Designing a minibinder against an Alteromonadaceae hydrolase

Greasy side chains and charged ones make different demands on a binding partner: the first favor being covered, while the second are costly to take out of water unless something pairs with them. This site on an alpha/beta fold hydrolase from Alteromonadaceae mixed both, with tryptophan and leucines lying among aspartates and arginines.

The target sequence was: MFNEPVLFLPGTLCDERVWLPVWKQLSLAQRRYVPLQWATSLDDMLALTADRVLPDEKVHLVGYSMGGYIASKWALQNPSSVASLTLIGYNPQGLGVEELKRRKQLLTFLKNGPFTPRSAKYLQKFVHPDALSRDDVAGVVADMGEDLGKGTLLAHTHATTPREDLVADLRNAPFRTHMLAAKQDMIAPFEVVSAVAAQLNDCTLYPIENAGHMMLLEKPADTASALQHILHKSV

The starting binder, a helical protein of 82 residues, was: MASRSFEEILPEVAKLIARLRDARSYRERLALARAMYRALEQASPEDRERLKKFYLQHDGGPFPYTLRDLEIYVKKAERQAR

Predicted structure:
Amino acid sequence: MFNEPVLFLPGTLCDERVWLPVWKQLSLAQRRYVPLQWATSLDDMLALTADRVLPDEKVHLVGYSMGGYIASKWALQNPSSVASLTLIGYNPQGLGVEELKRRKQLLTFLKNGPFTPRSAKYLQKFVHPDALSRDDVAGVVADMGEDLGKGTLLAHTHATTPREDLVADLRNAPFRTHMLAAKQDMIAPFEVVSAVAAQLNDCTLYPIENAGHMMLLEKPADTASALQHILHKSV
Amino acid sequence: MASRSFEEILPEVAKLIARLRDARSYRERLALARAMYRALEQASPEDRERLKKFYLQHDGGPFPYTLRDLEIYVKKAERQAR
């Protein structure tokens, strides 16, 4: 049983369901979920995160994708309250100029066009080919997309665009940062995240083999094992 | 509106959390979130803080949400229902 508080922050267009398979593999006394799916601004995302921290606590933060950005920003604003930071499928270098342009184009397209979260074309961006037919992986991604809707996707994209480069700040932070990166992640490529991990102070990078961006659903046992190892050595 | 005591609210909230752990559908989860909001809204500010502390320190399950989370959700749901 791990007894210290652990905050879990989901990615874009995700809710608690993205964490459920990993949570089944963990034994946590104080598991705290941050419902970013309900937030429409960066300030609300940070406020929801702060609302999970009691006075004078040190907490472990586990941020997945967009949740990695929010966890990093909150941790850097509140370093004395942070026991450790774990980043999953997230590149803290920020968004380049071309990525900013692509996000603006996406925002325009989604306002006027269809959002089809059950389509293979959408799902294959996030899910490893071996898991595209799995109801417990691709089906969960599709369910979250359909239930939360394109309004949530637009709000999350707008609220986290632009993203600043946080690498230097994380390197100099008084808390340790650790990273999980999936070998076949097309959103946060393994090689890019690995290069960032090498720039951080005392960062351990855990590769997740044979997984895409949705490693929390695709490889929950491997992901949970890495998280458990990080949390126990961070006490 | 008269506030309810902590002893009256905690069992109701505990039942809602237990049901939420078993809830499979998004519609059911939202219905439980609305019920949680109604229960927490009736509590004094002191009792809401006690309930929040209780949840954060014991079991986070797939749901407990704070009053702020639920306010954000209810406002979003009301806009979508228009």
């Amino acid at each position: 049983m791990f007894n210290e508080p652990v905050l879990f922050l989901p990615g874009t267009l995700c809710d608690e369901r993205v964490w459920l398979p990993v949570w089944k593999q963990l034994s946590l006394a104080q598991r705290r979920y941050v419902p970013l799916q309900w937030a429409t601004s960066l300030d609300d995302m940070l406020a929801l995160t702060a609302d999970r921290v009691l006075p004078d606590e040190k907490v472990h933060l586990v941020g997945y994708s967009m949740g990695g950005y929010i966890a990093s920003k909150w941790a850097l604003q509140n370093p004395s309250s942070v026991a450790s930071l774990t980043l999953i499928g997230y590149n803290p270098q920020g968004l380049g100029v071309e990525e900013l342009k692509r996000r603006k184009q996406l925002l325009t397209f989604l306002k006027n066009g269809p959002f089809t979260p059950r389509s293979a074309k959408y799902l294959q961006k996030f899910v490893h080919p071996d898991a595209l037919s799995r109801d417990d992986v691709a089906g969960v991604v599709a369910d979250m997309g359909e239930d939360l809707g394109k309004g949530t996707l637009l709000a999350h994209t707008h609220a986290t665009t632009p993203r600043e480069d946080l690498v230097a700040d994380l390197r100099n932070a008084p808390f340790r940062t650790h990273m999980l990166a999936a070998k076949q992640d097309m959103i946060a490529p393994f090689e890019v995240v690995s290069a960032v991990a090498a720039q951080l102070n005392d960062c351990t990078l855990y590769p997740i083999e044979n997984a895409g961006h949705m490693m929390l659903l695709e490889k929950p046992a491997d992901t949970a094992s890495a998280l458990q190892h990080i949390l126990h050595k961070s006490v | 509106m008269a506030s309810r005591s902590f002893e009256e609210i905690l069992p109701e909230v505990a039942k809602l959390i237990a049901r939420l752990r078993d809830a499979r559908s998004y519609r059911e989860r939202l219905a439980l979130a609305r019920a949680m909001y109604r229960a927490l809204e009736q509590a004094s500010p002191e009792d809401r803080e006690r309930l929040k502390k209780f949840y954060l320190q014991h079991d986070g399950g797939p749901f407990p949400y704070t009053l702020r989370d639920l306010e954000i959700y209810v406002k979003k749901a009301e806009r979508q229902a228009r």

Nothing was measured at the bench; all structures and outcomes here came from structure prediction. Each variant carried one binder substitution and was compared with the incumbent, the best design up to that point.

Y65D replaced a loop tyrosine that hydrogen-bonded to the target's Glu16 and lay against its Tyr33, Pro35 and Trp38. The predicted result was a loss of binding. Aspartate only grazed the target's Arg52, and the binder's Asp69 came away from Trp38. A small anion probably suited this partly hydrophobic neighborhood poorly.

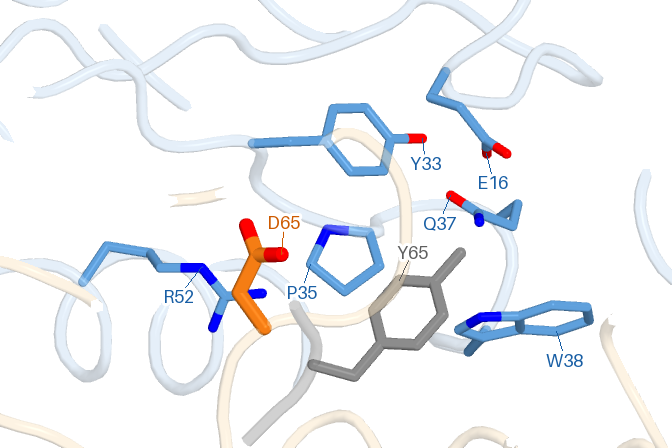
Y65D near the target's Glu16, Tyr33, Trp38 and Arg52, with the old side chain gray, the new one orange and target residues blue. Each close-up shows one of several predicted models, with close polar atoms joined by dashes; some don't hold up in repeat predictions, and the text doesn't count them.

F63Y added a hydroxyl to a loop phenylalanine that just brushed the target's Glu16. In silico, affinity was on par with the incumbent's. Tyrosine made the same marginal contact, so its hydroxyl apparently found little to do, although the binder's Pro62 reached the target's Trp23.

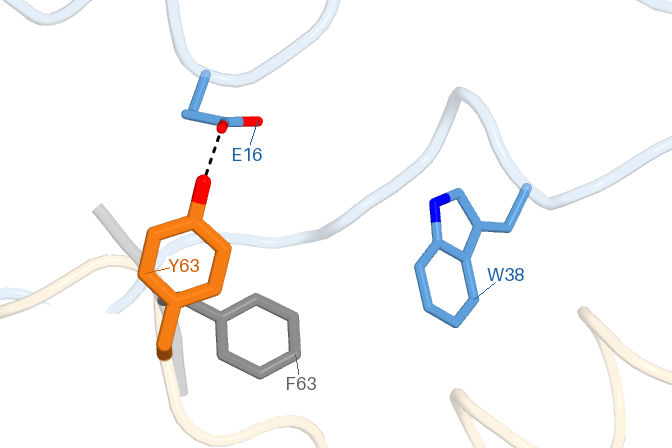
F63Y with the target's Glu16 and Trp38.

R29G removed a helix 2 arginine that formed a salt bridge with the target's Glu16. This was predicted to make a looser binder. Glycine had no lasting contact, and a new backbone hydrogen bond from the binder's Pro64 to the target's Arg52 evidently did not compensate. Either the lost charge pair or glycine's tendency to destabilize helices could have been responsible.

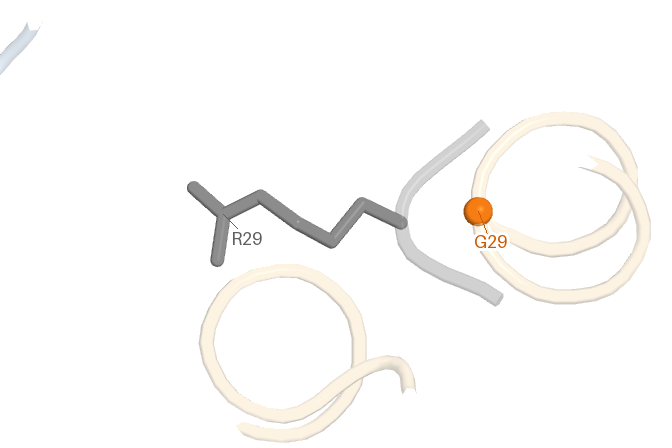
R29G, with the old binder overlaid on the new pose and no target residue near enough to draw.

Y65I returned to the tyrosine that touched the target's Glu16, Tyr33, Pro35 and Trp38. The variant was expected to bind far more tightly, and it became the incumbent. Isoleucine itself only skimmed the target's Arg52, but the pose shifted. The binder's Pro62 settled against Glu16 and Tyr33, and its Pro64 against Trp38, while its Arg29 lost the salt bridge and its Tyr26 stopped packing against the target's Asp147 and Leu148. Since aspartate had also removed the ring, making room was not enough. A branched, nonpolar residue may have shaped the loop so that the prolines could meet the target's aromatic rings.

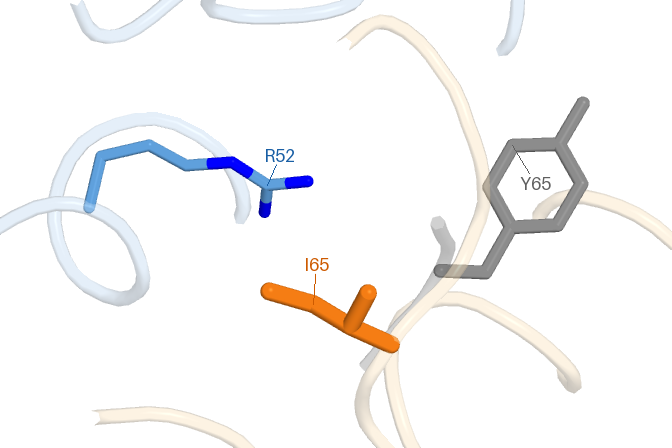
Y65I near the target's Arg52, with the old binder overlaid on the new pose.

K52R exchanged a helix 3 lysine that had leaned on the target's Asp51 and formed a salt bridge with it in the starting design. Binding was predicted to improve, and the substitution was kept. Arginine hydrogen-bonded to the backbone of the target's Asp51 and Val53, and the binder's Gly60 gained a backbone bond to the target's Arg31. The broad guanidinium group could presumably span two carbonyls more readily than lysine's single amine.

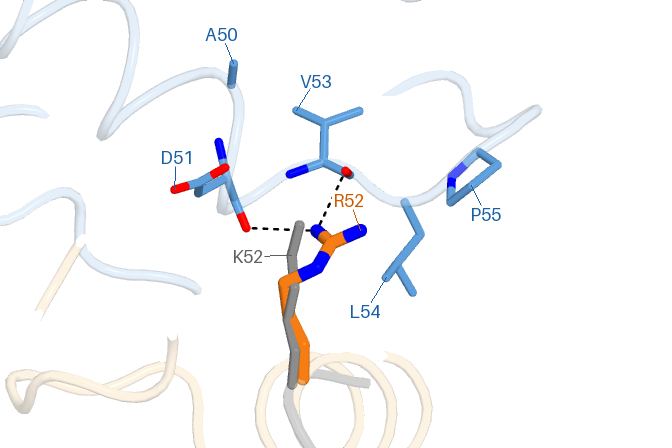
K52R beside the target's Asp51, Val53 and Leu54.

L56K altered a helix 3 leucine that nestled against the target's Arg32, Arg52 and Leu54 and hydrogen-bonded through its backbone to Arg32. Computed affinity fell far below the incumbent's. No reliable pose emerged, so there were no new contacts to read. Leucine can cover the greasy stems of arginines, whereas lysine probably forced a positive charge between two others.

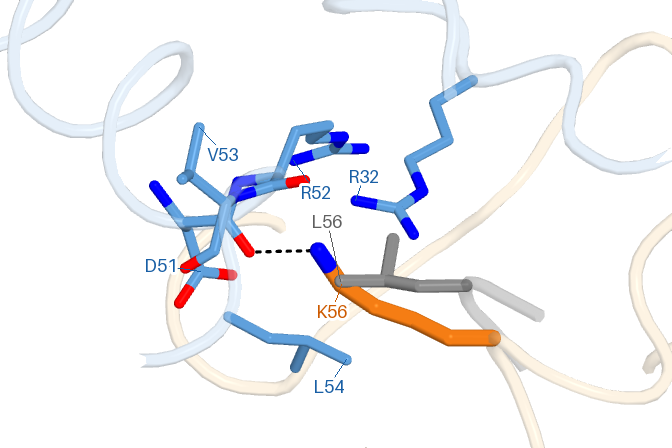
L56K among the target's Arg32, Arg52 and Leu54.

G60E put a side chain on the loop glycine whose backbone paired with that of the target's Arg31 and Tyr33. This loosened the modelled binding. Glutamate held no steady contact, and the binder's Leu56 lost its bond to the target's Arg32, though its Thr66 gained contact with the target's Asp51. Lying so close to the target's strand may have required glycine's small size and flexibility.

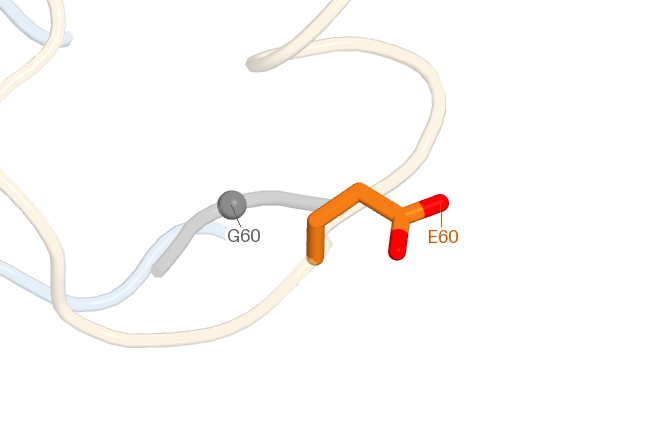
G60E, with the old binder overlaid on the new pose and no target residue near enough to draw.

R52Y replaced the binder arginine that bridged the backbone of the target's Asp51 and Val53. The variant was predicted to bind much less tightly. Tyrosine kept only the Asp51 bond, the pose shifted, and the binder's Gly60 lost both strand bonds. Helix 2 gained contacts, including salt bridges from Arg29 to the target's Asp15 and Glu16, but these seemed a poor trade. A lone, neutral hydroxyl apparently could not stand in for a guanidinium.

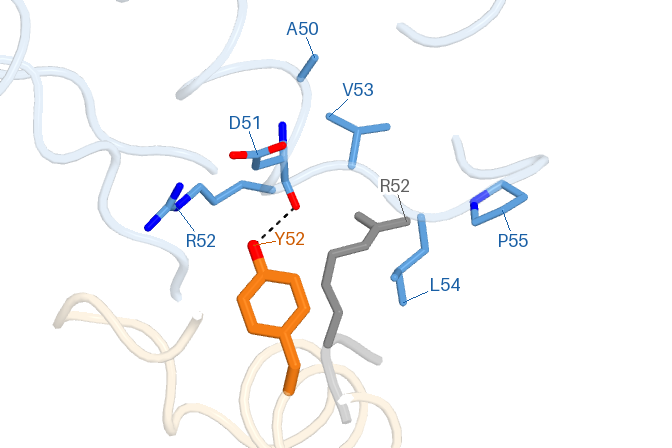
R52Y beside the target's Asp51, Val53 and Leu54.

K53L changed a helix 3 lysine that rested on the target's Leu54. The expected result was weaker binding, and the incumbent stayed. Leucine still touched Leu54, but the binder's Gln57 no longer did, and its Gly60 lost the bond to the target's Arg31. The branched side chain may have nudged its neighbors out of place.

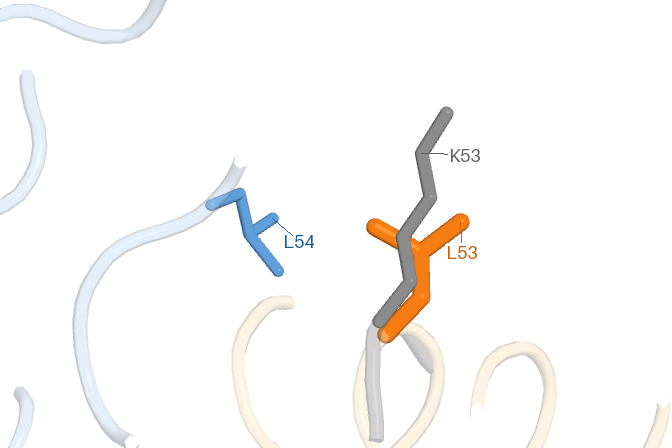
K53L with the target's Leu54.

Q80E put a charge on a helix 4 glutamine that hydrogen-bonded to the backbone of the target's Leu148. In silico, affinity was about level, and glutamine was retained. Glutamate, which cannot donate that bond, only brushed the target's Leu148 and Thr152, suggesting that the bond was worth little.

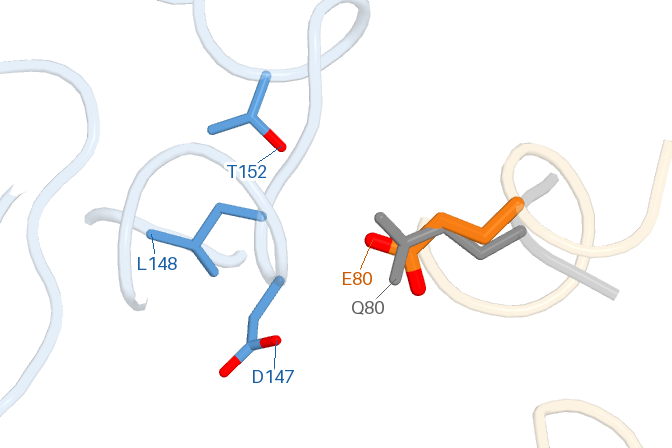
Q80E near the target's Asp147, Leu148 and Thr152.

R52H tried an imidazole in place of the binder arginine bonded to the backbone of the target's Asp51 and Val53. This was expected to make a far looser binder. Like tyrosine, histidine reached only Asp51, and the binder's Gly60 lost its strand bonds as its Arg29 paired with the target's Asp15 and Glu16. The binder's Pro62 also left the target's Tyr33. Both rings fared badly where lysine had served, which suggested a need for a long, flexible cation.

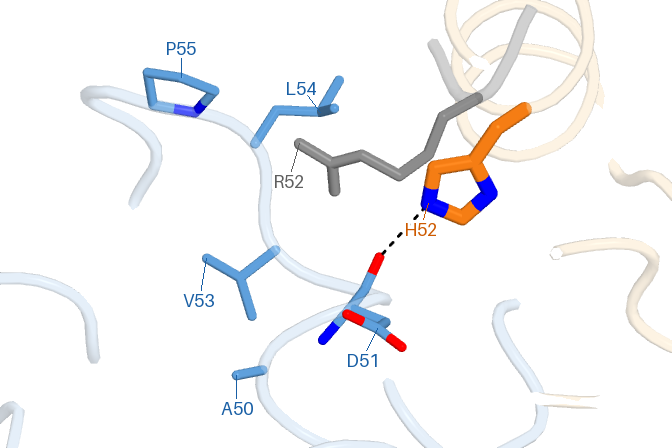
R52H beside the target's Asp51, Val53 and Leu54.

A77L enlarged a helix 4 alanine that had no steady contact with the target. The variant was predicted to bind more tightly, and it became the incumbent. Leucine made no steady contact either, so the interface did not explain the gain. Better packing within the binder was one possibility.

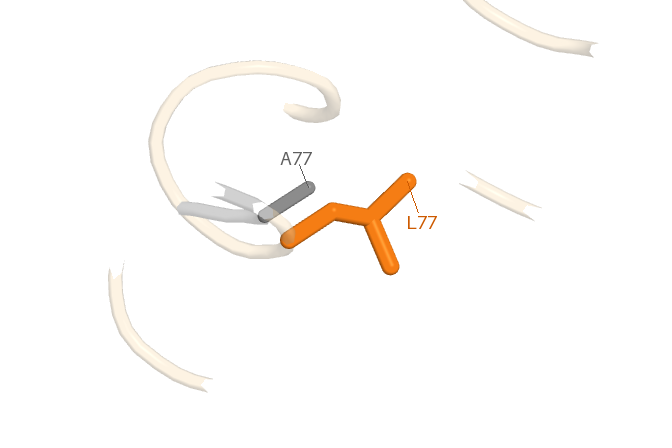
A77L, with no target residue near enough to draw.

Q80E was tried again on this incumbent, where the glutamine bonded to the backbone of both Asp147 and Leu148 on the target. No real change in binding was predicted, and glutamine stayed. Glutamate again just grazed Leu148 and Thr152, so these bonds appeared dispensable.

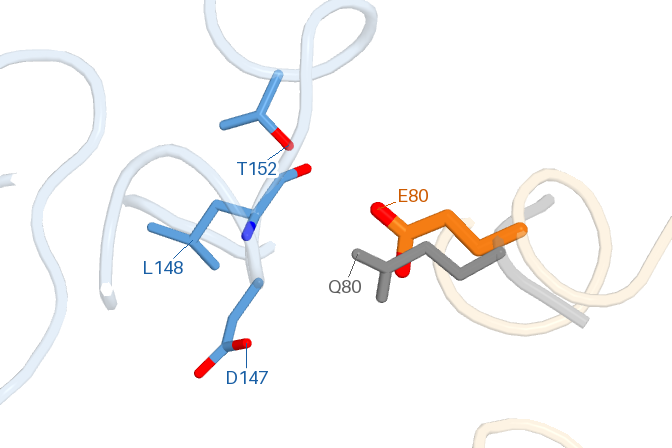
Q80E in the Leu77 background, near the target's Asp147, Leu148 and Thr152.

D69A trimmed a helix 4 aspartate that touched the target's Trp38 and formed a salt bridge with the target's Arg52, while sitting close to its like-charged Asp51. Modelled affinity declined. Alanine made only glancing contact with Trp38, Leu48 and Asp51. The binder's Phe63 and Thr66 gained hydrogen bonds, but its Leu56 and Gly60 each lost one to the strand. The salt bridge was probably worth more than the repulsion cost.

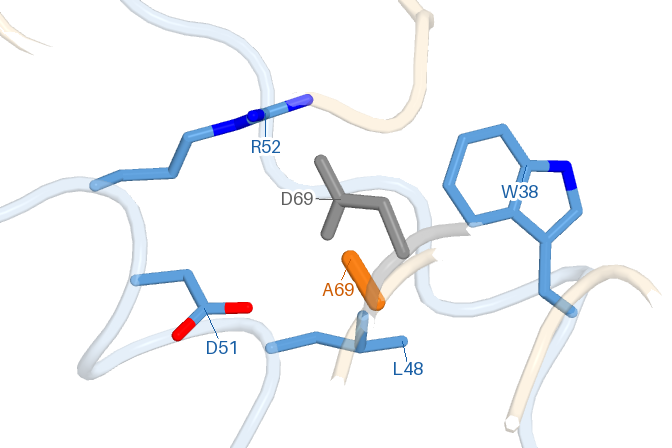
D69A among the target's Trp38, Leu48, Asp51 and Arg52.

K76F swapped a helix 4 lysine that lay along the target's Gln37 and Trp38. The binder was computed to be neither tighter nor looser, and lysine was kept. Phenylalanine preserved both contacts and reached the target's Leu148, while the binder's Arg79 bonded to the Trp38 backbone. Perhaps lysine's hydrocarbon stem already supplied the packing that mattered.

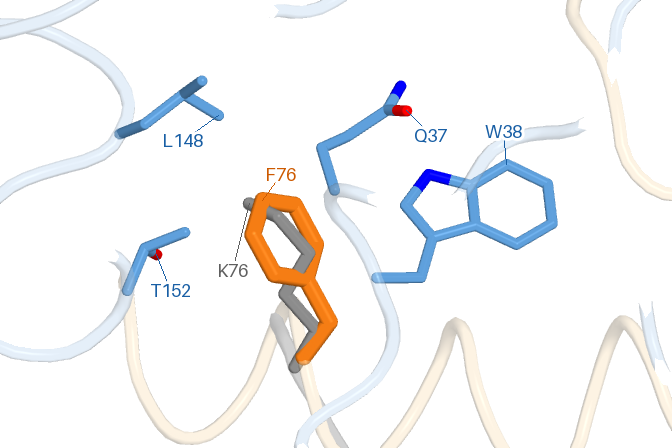
K76F with the target's Gln37, Trp38 and Leu148.

K53A shortened the binder lysine resting on the target's Leu54. The variant was expected to bind about as tightly and was not adopted. Alanine still touched Leu54, implying that the charge was unnecessary and that leucine's earlier trouble came from its shape.

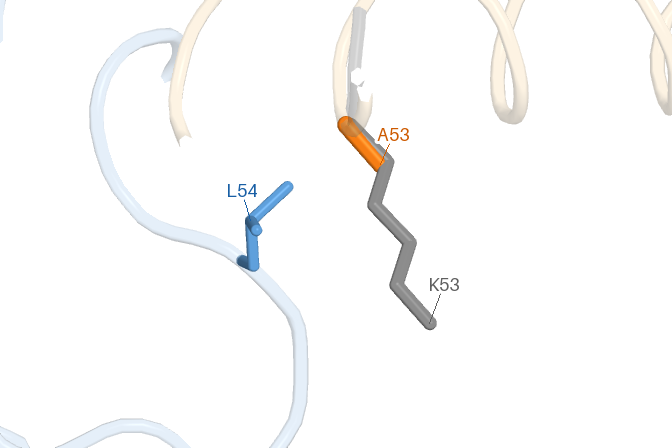
K53A with the target's Leu54.

L32I rearranged a helix 2 leucine with no steady target contact. Binding was predicted to be about the same, so the incumbent stood. Isoleucine also stayed off the target, and a conservative change there presumably disturbed little.

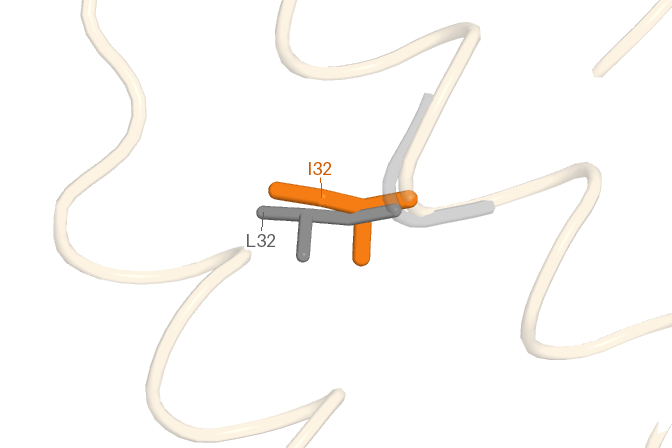
L32I, with no target residue near enough to draw.

I72R replaced a helix 4 isoleucine tucked against the target's Trp38, Asp44 and Leu48. In silico, affinity declined. Arginine kept Trp38 and formed a salt bridge with Asp44, but gave up Leu48, which the binder's Arg68 touched instead. The binder's Gly60 lost both strand bonds. An exposed charge pair apparently could not replace compact hydrophobic packing.

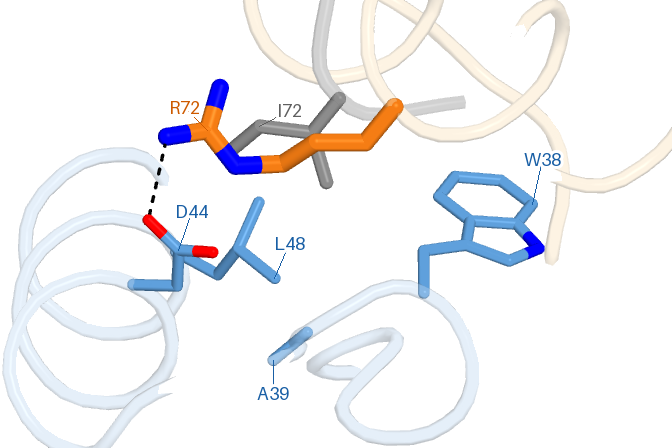
I72R among the target's Trp38, Asp44 and Leu48.

The best design carried Y65I, K52R and A77L. It was predicted to bind far better than the start, with a confidently modelled interface, and its sequence was: MASRSFEEILPEVAKLIARLRDARSYRERLALARAMYRALEQASPEDRERLRKFYLQHDGGPFPITLRDLEIYVKKLERQAR

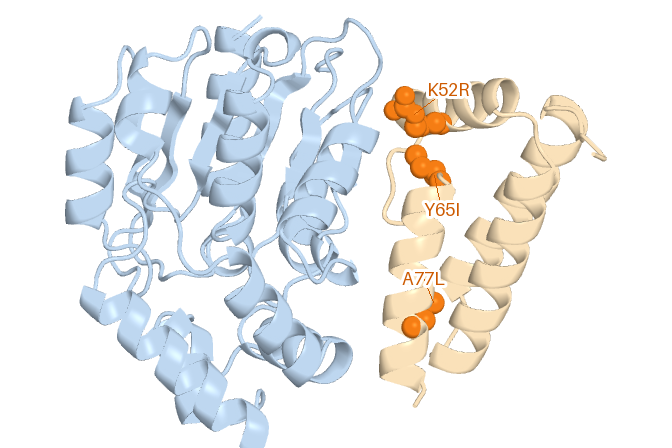
The final complex, with the target pale blue, the binder pale orange and side chains that differ from the start as orange spheres.

The predictions favored a binder that held the target's Arg31 to Tyr33 strand, its Asp51 to Leu54 stretch and its Trp38 together. On the binder, that meant glycine at 60 for backbone pairing, nonpolar leucine at 56, and arginine at 52 for the two carbonyls. Around Trp38, they favored compact isoleucine at 72 and an aspartate at 69 to pair with the target's Arg52. Isoleucine at 65 and leucine at 77 seemed to help indirectly, the former by letting the loop prolines pack.

Binder positions 32, 63, 76 and 80 tolerated the substitutions tried, and 53 accepted alanine but not leucine. The predictions argued against rings at 52, against charges at 56, 60, 65 or 72, and against gaining salt bridges at the expense of the backbone bonds to the target's strand.